User: The target is a DUF1871 family protein from Clostridiaceae.

Target sequence: MREILDFNTVKKHIDEWDPIDLLAFCPNDEYDGESRMIVDSFHKENDLGKLIYNIFRESFGESTFRKSLEECNQVAQKIMKSIKDLKYKIR

Starting nanobody: DVQLVESGGGLVQPGGSLRLSCAASESISSIYILAWYRQGPGEQRELVAVIFKYGTAYYADSVKGRFTISRDNAKNMVYLLMSNLRPEDTAVYYCNRLNGEPWGQGTQVTVSS

Backbone model:
Amino acid sequence: MREILDFNTVKKHIDEWDPIDLLAFCPNDEYDGESRMIVDSFHKENDLGKLIYNIFRESFGESTFRKSLEECNQVAQKIMKSIKDLKYKIR
Amino acid sequence: DVQLVESGGGLVQPGGSLRLSCAASESISSIYILAWYRQGPGEQRELVAVIFKYGTAYYADSVKGRFTISRDNAKNMVYLLMSNLRPEDTAVYYCNRLNGEPWGQGTQVTVSS
């Protein structure tokens, strides 16, 4: 496998999550930068939930991004399940 | 807590202009997204405009091309320049961080001939 996380899968879950309530008001690609950073930064040695947490805190700051690490862990589990389900169903 | 105080509202004729101001009690330079909201008579509060830390702004469809949000981090101010005002713009206008609390008293804008 060339990449661990599929960008479109990450984007789907991040956009559905919409952690700062932007997408009803801002363009649908407003989180694409963060989704790209998640995909590009994730390694087998990382914790995906903590990676998501750190990326959003860096992008938006603590006063704007208020989701907990536990919520980021839940989003990470959904992403990883979707990646695994896609691989198994195709192969 | 950042306290935000709105001012600059008033009575204006259709087609007129107003500039609203929002004074912050603390530095806004670290606040990534600041916003103007409005609430018309009998309506829910709605988001009108947002401005990101580095200047990118987005607007509700109903005000695009007529309203301009700006921020002055050095003066701890947020502004809303309203042009070509219409009766449906009549509302109490509020400034806040995106999804923030508490709400200030707002400033009344009334557009009437």
């Amino acid at each position: 496998m060339r990449e661990i996380l599929d960008f479109n899968t990450v984007k789907k879950h991040i956009d559905e999550w919409d952690p700062i309530d932007l997408l009803a008001f801002c363009p649908n690609d407003e989180y694409d930068g963060e989704s790209r950073m998640i995909v590009d930064s994730f390694h087998k040695e990382n914790d995906l939930g903590k990676l998501i947490y750190n990326i959003f805190r860096e992008s938006f700051g603590e006063s704007t991004f208020r989701k907990s690490l536990e919520e980021c862990n839940q989003v990470a589990q959904k992403i990883m399940k979707s990646i695994k389900d896609l691989k198994y169903k195709i192969r | 807590d950042v306290q935000l105080v709105e001012s600059g509202g008033g009575l204006v004729q259709p087609g007129g202009s107003l500039r609203l101001s929002c004074a912050a009690s603390e530095s806004i330079s670290s606040i990534y997204i600041l916003a103007w909201y409005r609430q018309g008579p009998g309506e829910q509060r709605e988001l009108v405009a947002v401005i990101f830390k580095y200047g990118t702004a987005y607007y509700a469809d109903s005000v695009k091309g007529r309203f301009t949000i700006s921020r002055d981090n050095a003066k701890n101010m947020v502004y809303l320049l309203m042009s070509n005002l219409r009766p449906e713009d009549t509302a109490v206008y509020y400034c806040n961080r995106l999804n923030g609390e508490p709400w200030g008293q707002g400033t009344q804008v009334t557009v009437s001939s």

All structures and binding effects here are model predictions, not experimental findings.

Numbering sequentially along each chain, what does Y32P in the nanobody's CDR1 do?

Expert: Predicted affinity is lower. Proline removes an aromatic ring and stiffens the backbone, but neither this variant nor the starting design has a reliable pose, so contacts cannot explain the result.

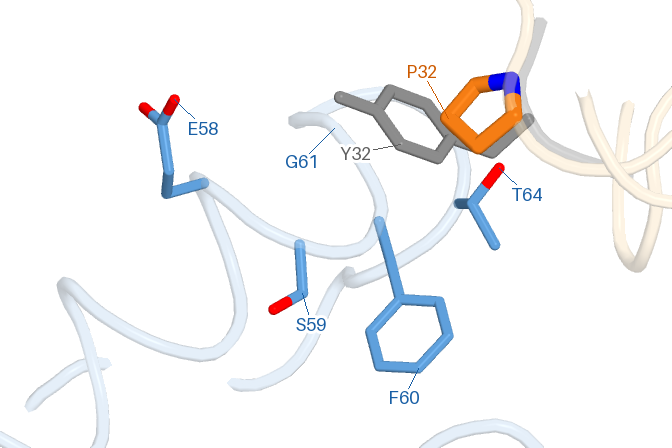
Y32P with target Glu58, Ser59 and Phe60; close-ups show old side chains in gray, new ones in orange and target residues in blue. Here and below, any dashes link polar atoms that lie close in one sampled model; the text counts only contacts that most of the models share.

User: What about Y32W in CDR1 with V50A, F52Y and Y59H in CDR2?

Expert: Together they lower predicted affinity. Three aromatics are exchanged and a valine shrinks, with the binding position still uncertain.

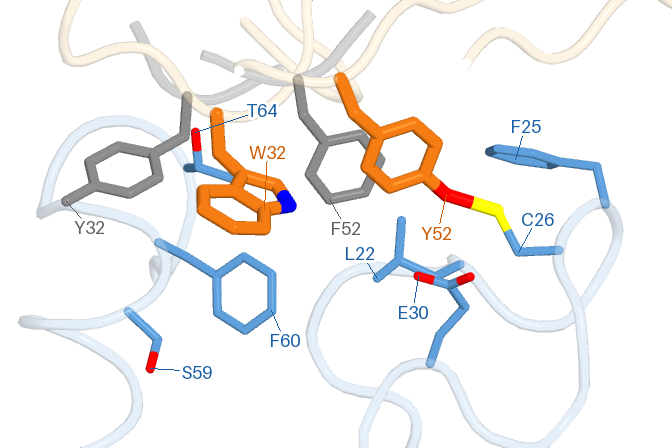
Y32W and F52Y with target Leu22, Phe25, Cys26 and Phe60.

User: And S30H, I31Q and Y32N in CDR1, plus N99I in CDR3?

Expert: Predicted affinity is lower than at the start. CDR1 becomes more polar and CDR3 more hydrophobic, but no clear interface emerges.

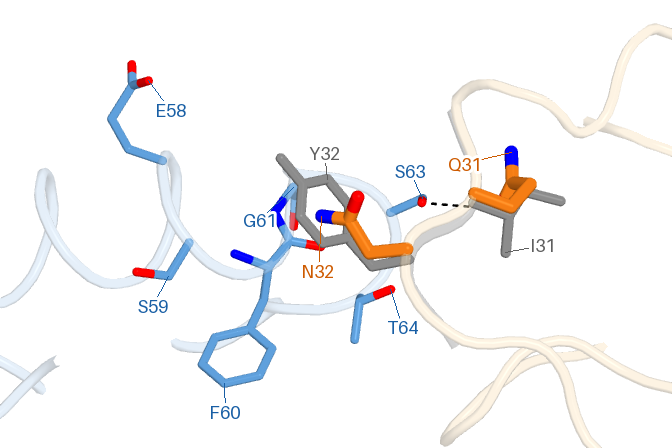
Y32N and I31Q with target Glu58, Ser59 and Phe60.

User: How does F52R fare alone?

Expert: It gives lower predicted affinity. A positive charge replaces a CDR2 ring, with no dependable pose to show why that matters.

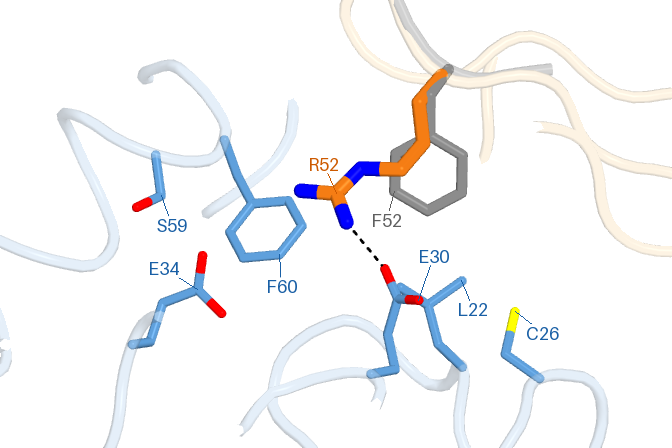
F52R with target Leu22, Cys26, Glu30 and Glu34.

User: What does R97D do in CDR3?

Expert: This charge reversal lowers predicted affinity. The nanobody's placement remains unresolved.

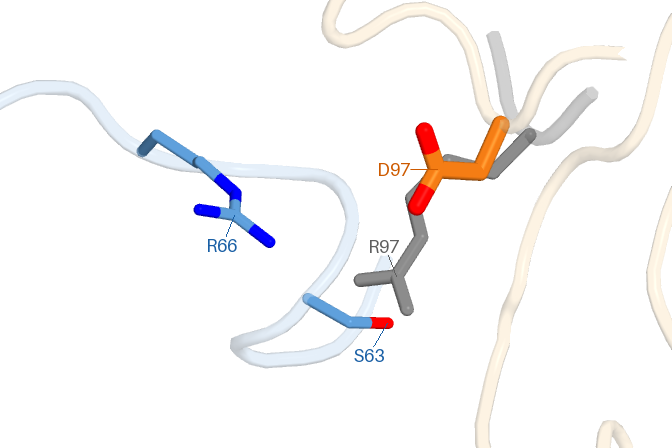
R97D with target Ser63 and Arg66.

User: What about Y32N, I33V, F52I and Y59R?

Expert: Predicted affinity comes out lower. CDR1 and CDR2 lose three rings between them, but there are no trustworthy contacts to interpret. The starting sequence remains the best design so far.

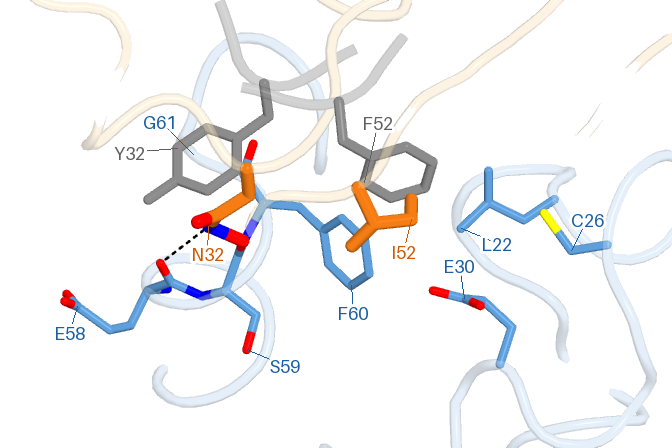
Y32N and F52I with target Leu22, Cys26, Ser59 and Phe60.

User: And V50L and Y54D in CDR2, with R97Q and G100A in CDR3?

Expert: Predicted affinity is higher, and all four mutations carry forward. A credible pose appears, with binder Leu50 against Phe25 and Cys26 in a target loop, a hydrophobic surface that plausibly suits its longer side chain. Binder Gln97 hydrogen-bonds to target Ser63, Ala100 grazes target Arg66, and Asp54 makes no consistent contact. This step cannot separate their contributions.

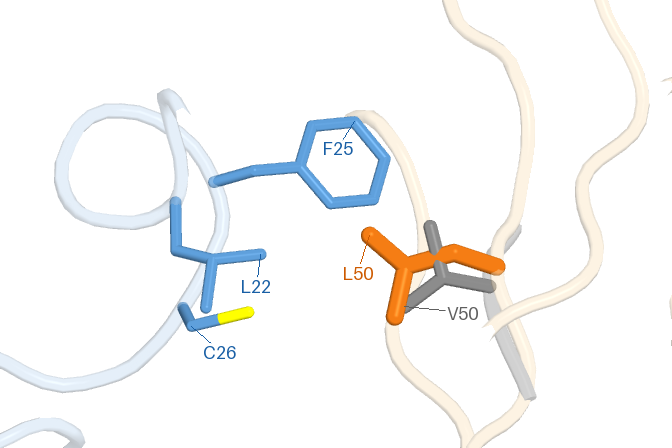
V50L with target Leu22, Phe25 and Cys26.

User: On that design, what does Y32R do?

Expert: Predicted affinity is much higher, making this the best design so far. Binder Tyr32 hydrogen-bonds to the backbone of target Glu58 and rests against Ser59 and Phe60. Arginine keeps the Phe60 contact, hydrogen-bonds to both the backbone and side chain of Ser59, and forms a salt bridge with target Glu34. Its reach and positive charge probably suit this acidic, helical site.

Elsewhere, binder Phe52 gains contact with target Leu22, while binder Leu98 and Asn99 engage target Thr64. Binder Gln97 loses its hydrogen bond to target Ser63.

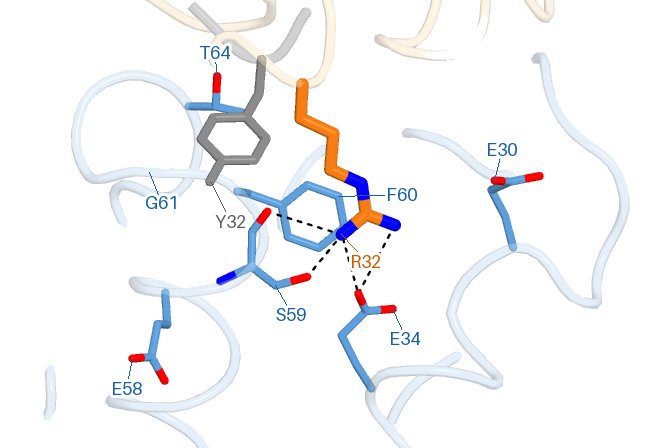
Y32R with target Glu34, Glu58, Ser59 and Phe60.

User: What happens with Y58M in CDR2?

Expert: Predicted affinity is lower, so the binder keeps Tyr58. Both side chains lie against target Phe25, Cys26 and Pro27. Binder Glu101 gains a salt bridge with target Arg66, and binder Phe52 loses contact with target Leu22. These changes do not clearly explain the result, though a flat ring may fit better than flexible methionine.

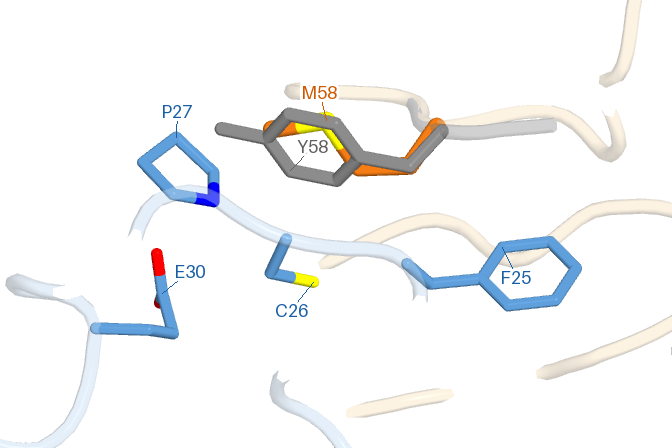
Y58M with target Phe25, Cys26 and Pro27.

User: How about L98Y in CDR3?

Expert: It yields higher predicted affinity and joins the best design so far. Binder Leu98 touches target Leu22 and Thr64, with a backbone hydrogen bond to Thr64. Tyrosine keeps that bond, packs against target Ile20 and Leu22, and hydrogen-bonds to the backbones of Ile20 and Asp21. A ring tipped with a hydroxyl seems to serve both the hydrophobic side chains and the polar backbone of this loop.

Binder Asn99 also gains a backbone hydrogen bond to target Arg66, while binder Phe52 loses its contact with target Leu22.

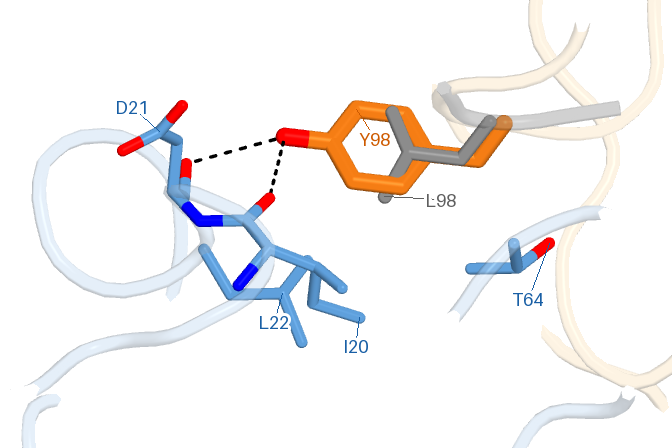
L98Y with target Ile20, Asp21, Leu22 and Thr64.

User: What does L50A do?

Expert: Predicted affinity is lower, so Leu50 stays. Leucine reaches target Phe25 and Cys26, whereas alanine reaches only Phe25, probably leaving a gap. Binder Ala60 also loses contact with target Phe25, and binder Arg32 loses its bond to the backbone of target Ser59.

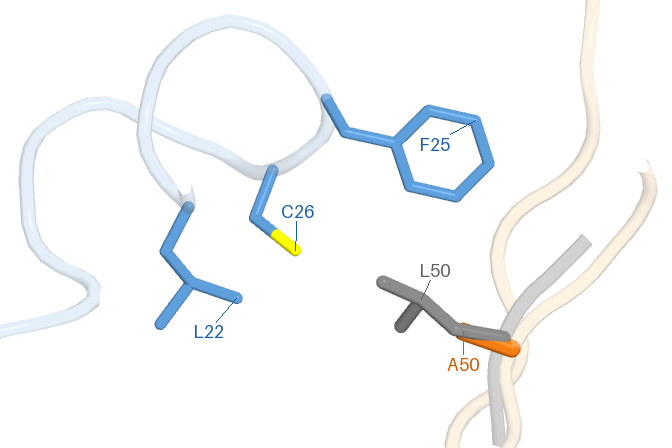
L50A with target Leu22, Phe25 and Cys26.

User: And I33F, L50R, F52D and Y59D together?

Expert: Predicted affinity is far lower, and the pose becomes unreliable. In the best design so far, binder Ile33 touches target Leu22 and Phe60, Leu50 covers target Phe25 and Cys26, Phe52 meets target Cys26 and Glu30, and Tyr59 only brushes target Phe25. Charges may suit this largely hydrophobic patch poorly, especially aspartate near Glu30, but no single mutation can be blamed.

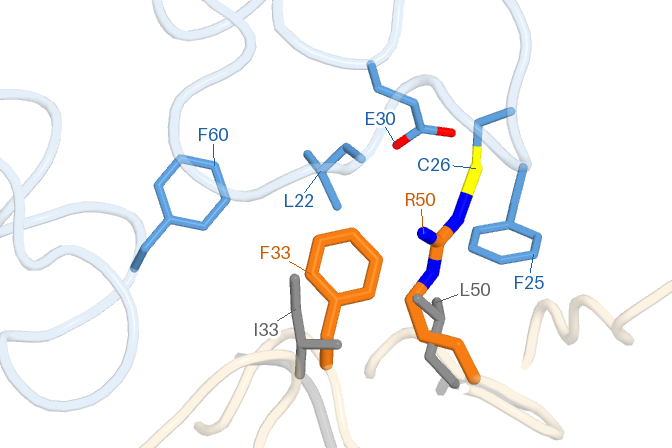
L50R and I33F with target Leu22, Phe25, Cys26 and Phe60.

User: What about Y58N, Y59F, Y98T and N99D?

Expert: The combination has much lower predicted affinity and no dependable pose. It removes the binder's Tyr58 ring from target Phe25, Cys26 and Pro27, and its Tyr98 ring from target Ile20 and Leu22. It also alters binder Asn99, which bonds to target Thr64 and Arg66, and the marginal Tyr59. Losing two packing rings is a plausible cause.

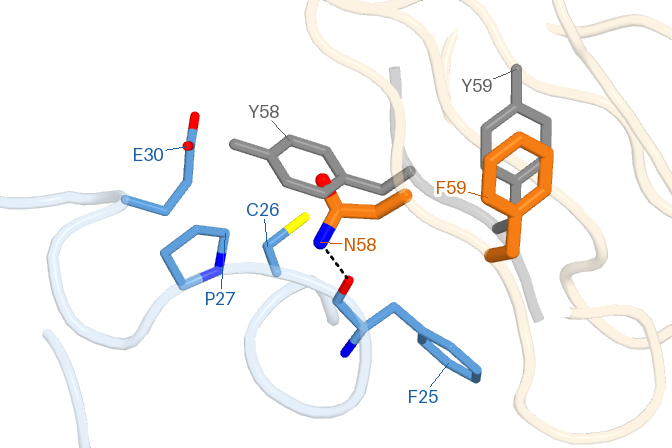
Y58N and Y59F with target Phe25, Cys26 and Pro27.

User: How does I33W fare alone?

Expert: Predicted affinity is sharply lower. Binder Ile33 nestles against target Leu22 and Phe60, while the tryptophan variant cannot be placed with confidence. Both residues are hydrophobic, so the likely problem is bulk.

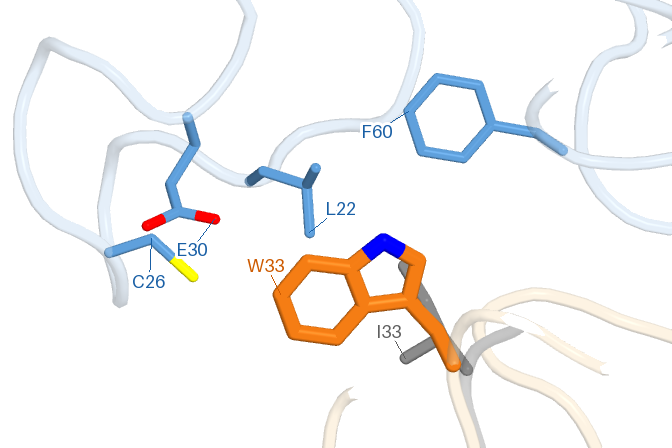
I33W with target Leu22, Cys26, Glu30 and Phe60.

User: And R32P, F52L, A57K and A100G?

Expert: These leave predicted affinity far lower and the pose uncertain. Proline cannot reproduce binder Arg32's bonds to target Glu34 and Ser59, which may account for much of the loss. However, the binder also loses the Phe52 ring beside target Cys26 and Glu30, and the Ala100 methyl against target Ser63. Binder Ala57 has no stable contact to lose.

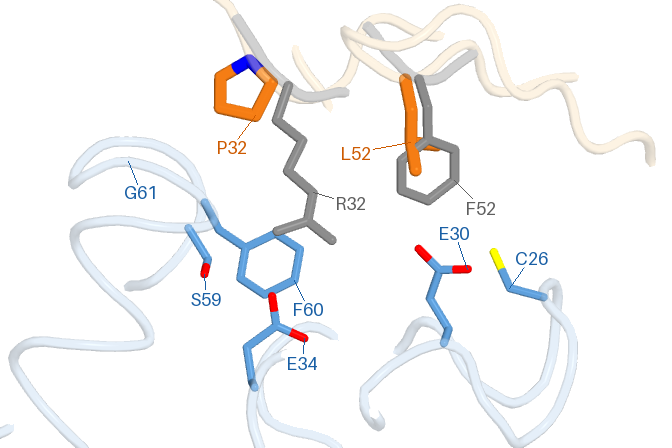
R32P and F52L with target Glu30, Glu34, Ser59 and Phe60.

User: What about I33K, F52Y, Y58F and Y59H?

Expert: Much lower predicted affinity results, without a clear pose. Binder positions 52, 58 and 59 keep rings where the old ones meet the target between Phe25 and Glu30. Lysine puts a charge where Ile33 touches target Leu22 and Phe60, making it a plausible cause, though it is not isolated.

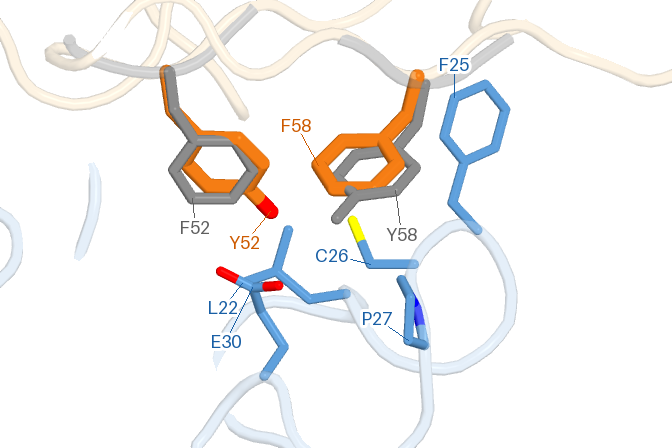
Y58F and F52Y, laid onto the earlier design's pose, with target Phe25, Cys26, Pro27 and Glu30.

User: What does Y98N do alone?

Expert: Predicted affinity is far lower, and no reliable pose remains. Asparagine can hydrogen-bond, but is probably too short and polar to replace tyrosine's packing on target Ile20 and Leu22 or reach the Ile20 and Asp21 backbones.

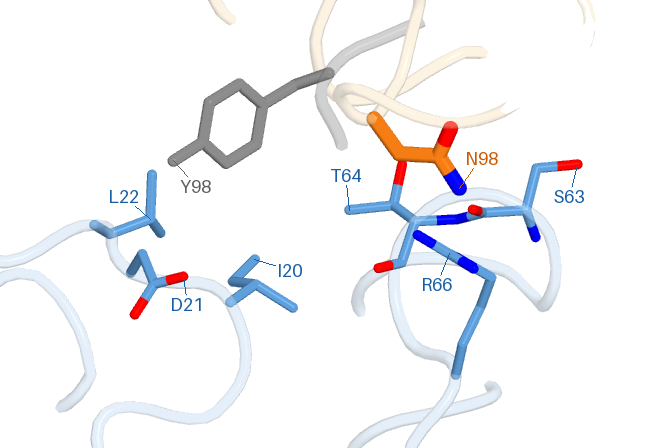
Y98N, laid onto the earlier design's pose, with target Ile20, Asp21, Leu22 and Thr64.

User: Which design is best overall?

Expert: The one carrying Y32R, V50L, Y54D, R97Q, L98Y and G100A. Its predicted affinity is far higher than at the start, and its interface is modelled with confidence.

Final nanobody: DVQLVESGGGLVQPGGSLRLSCAASESISSIRILAWYRQGPGEQRELVALIFKDGTAYYADSVKGRFTISRDNAKNMVYLLMSNLRPEDTAVYYCNQYNAEPWGQGTQVTVSS

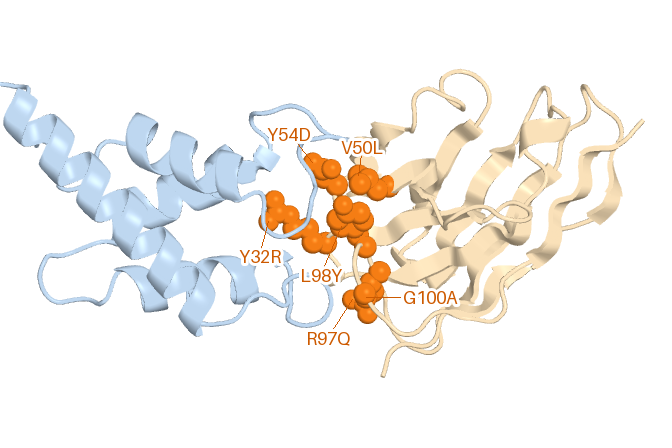
The final complex, with the target pale blue, the binder pale orange and side chains that differ from the start as orange spheres.

User: What does this target want from a binder?

Expert: The predictions favor hydrophobic packing combined with well-placed polar contacts. Binder position 32 suits a long, positive arginine reaching target Glu34 and Ser59. Position 98 suits tyrosine, which packs on the target's Ile20 to Leu22 stretch and hydrogen-bonds to its backbone. Position 33 suits a modest hydrophobic side chain such as isoleucine against target Leu22 and Phe60.

Binder Leu50 and Tyr58 are favored over the target's Phe25 loop, supported by Phe52 and framework residues Leu47 and Ala60. Binder Asn99 and Ala100 meet target Ser63, Thr64 and Arg66, though their individual value is untested.

The predictions argue against tryptophan's bulk at binder position 33, shrinking position 50 to alanine, and giving up the rings at 58 or 98. Charges within the hydrophobic patch also look unfavorable, though at this interface that evidence comes only from combined mutations.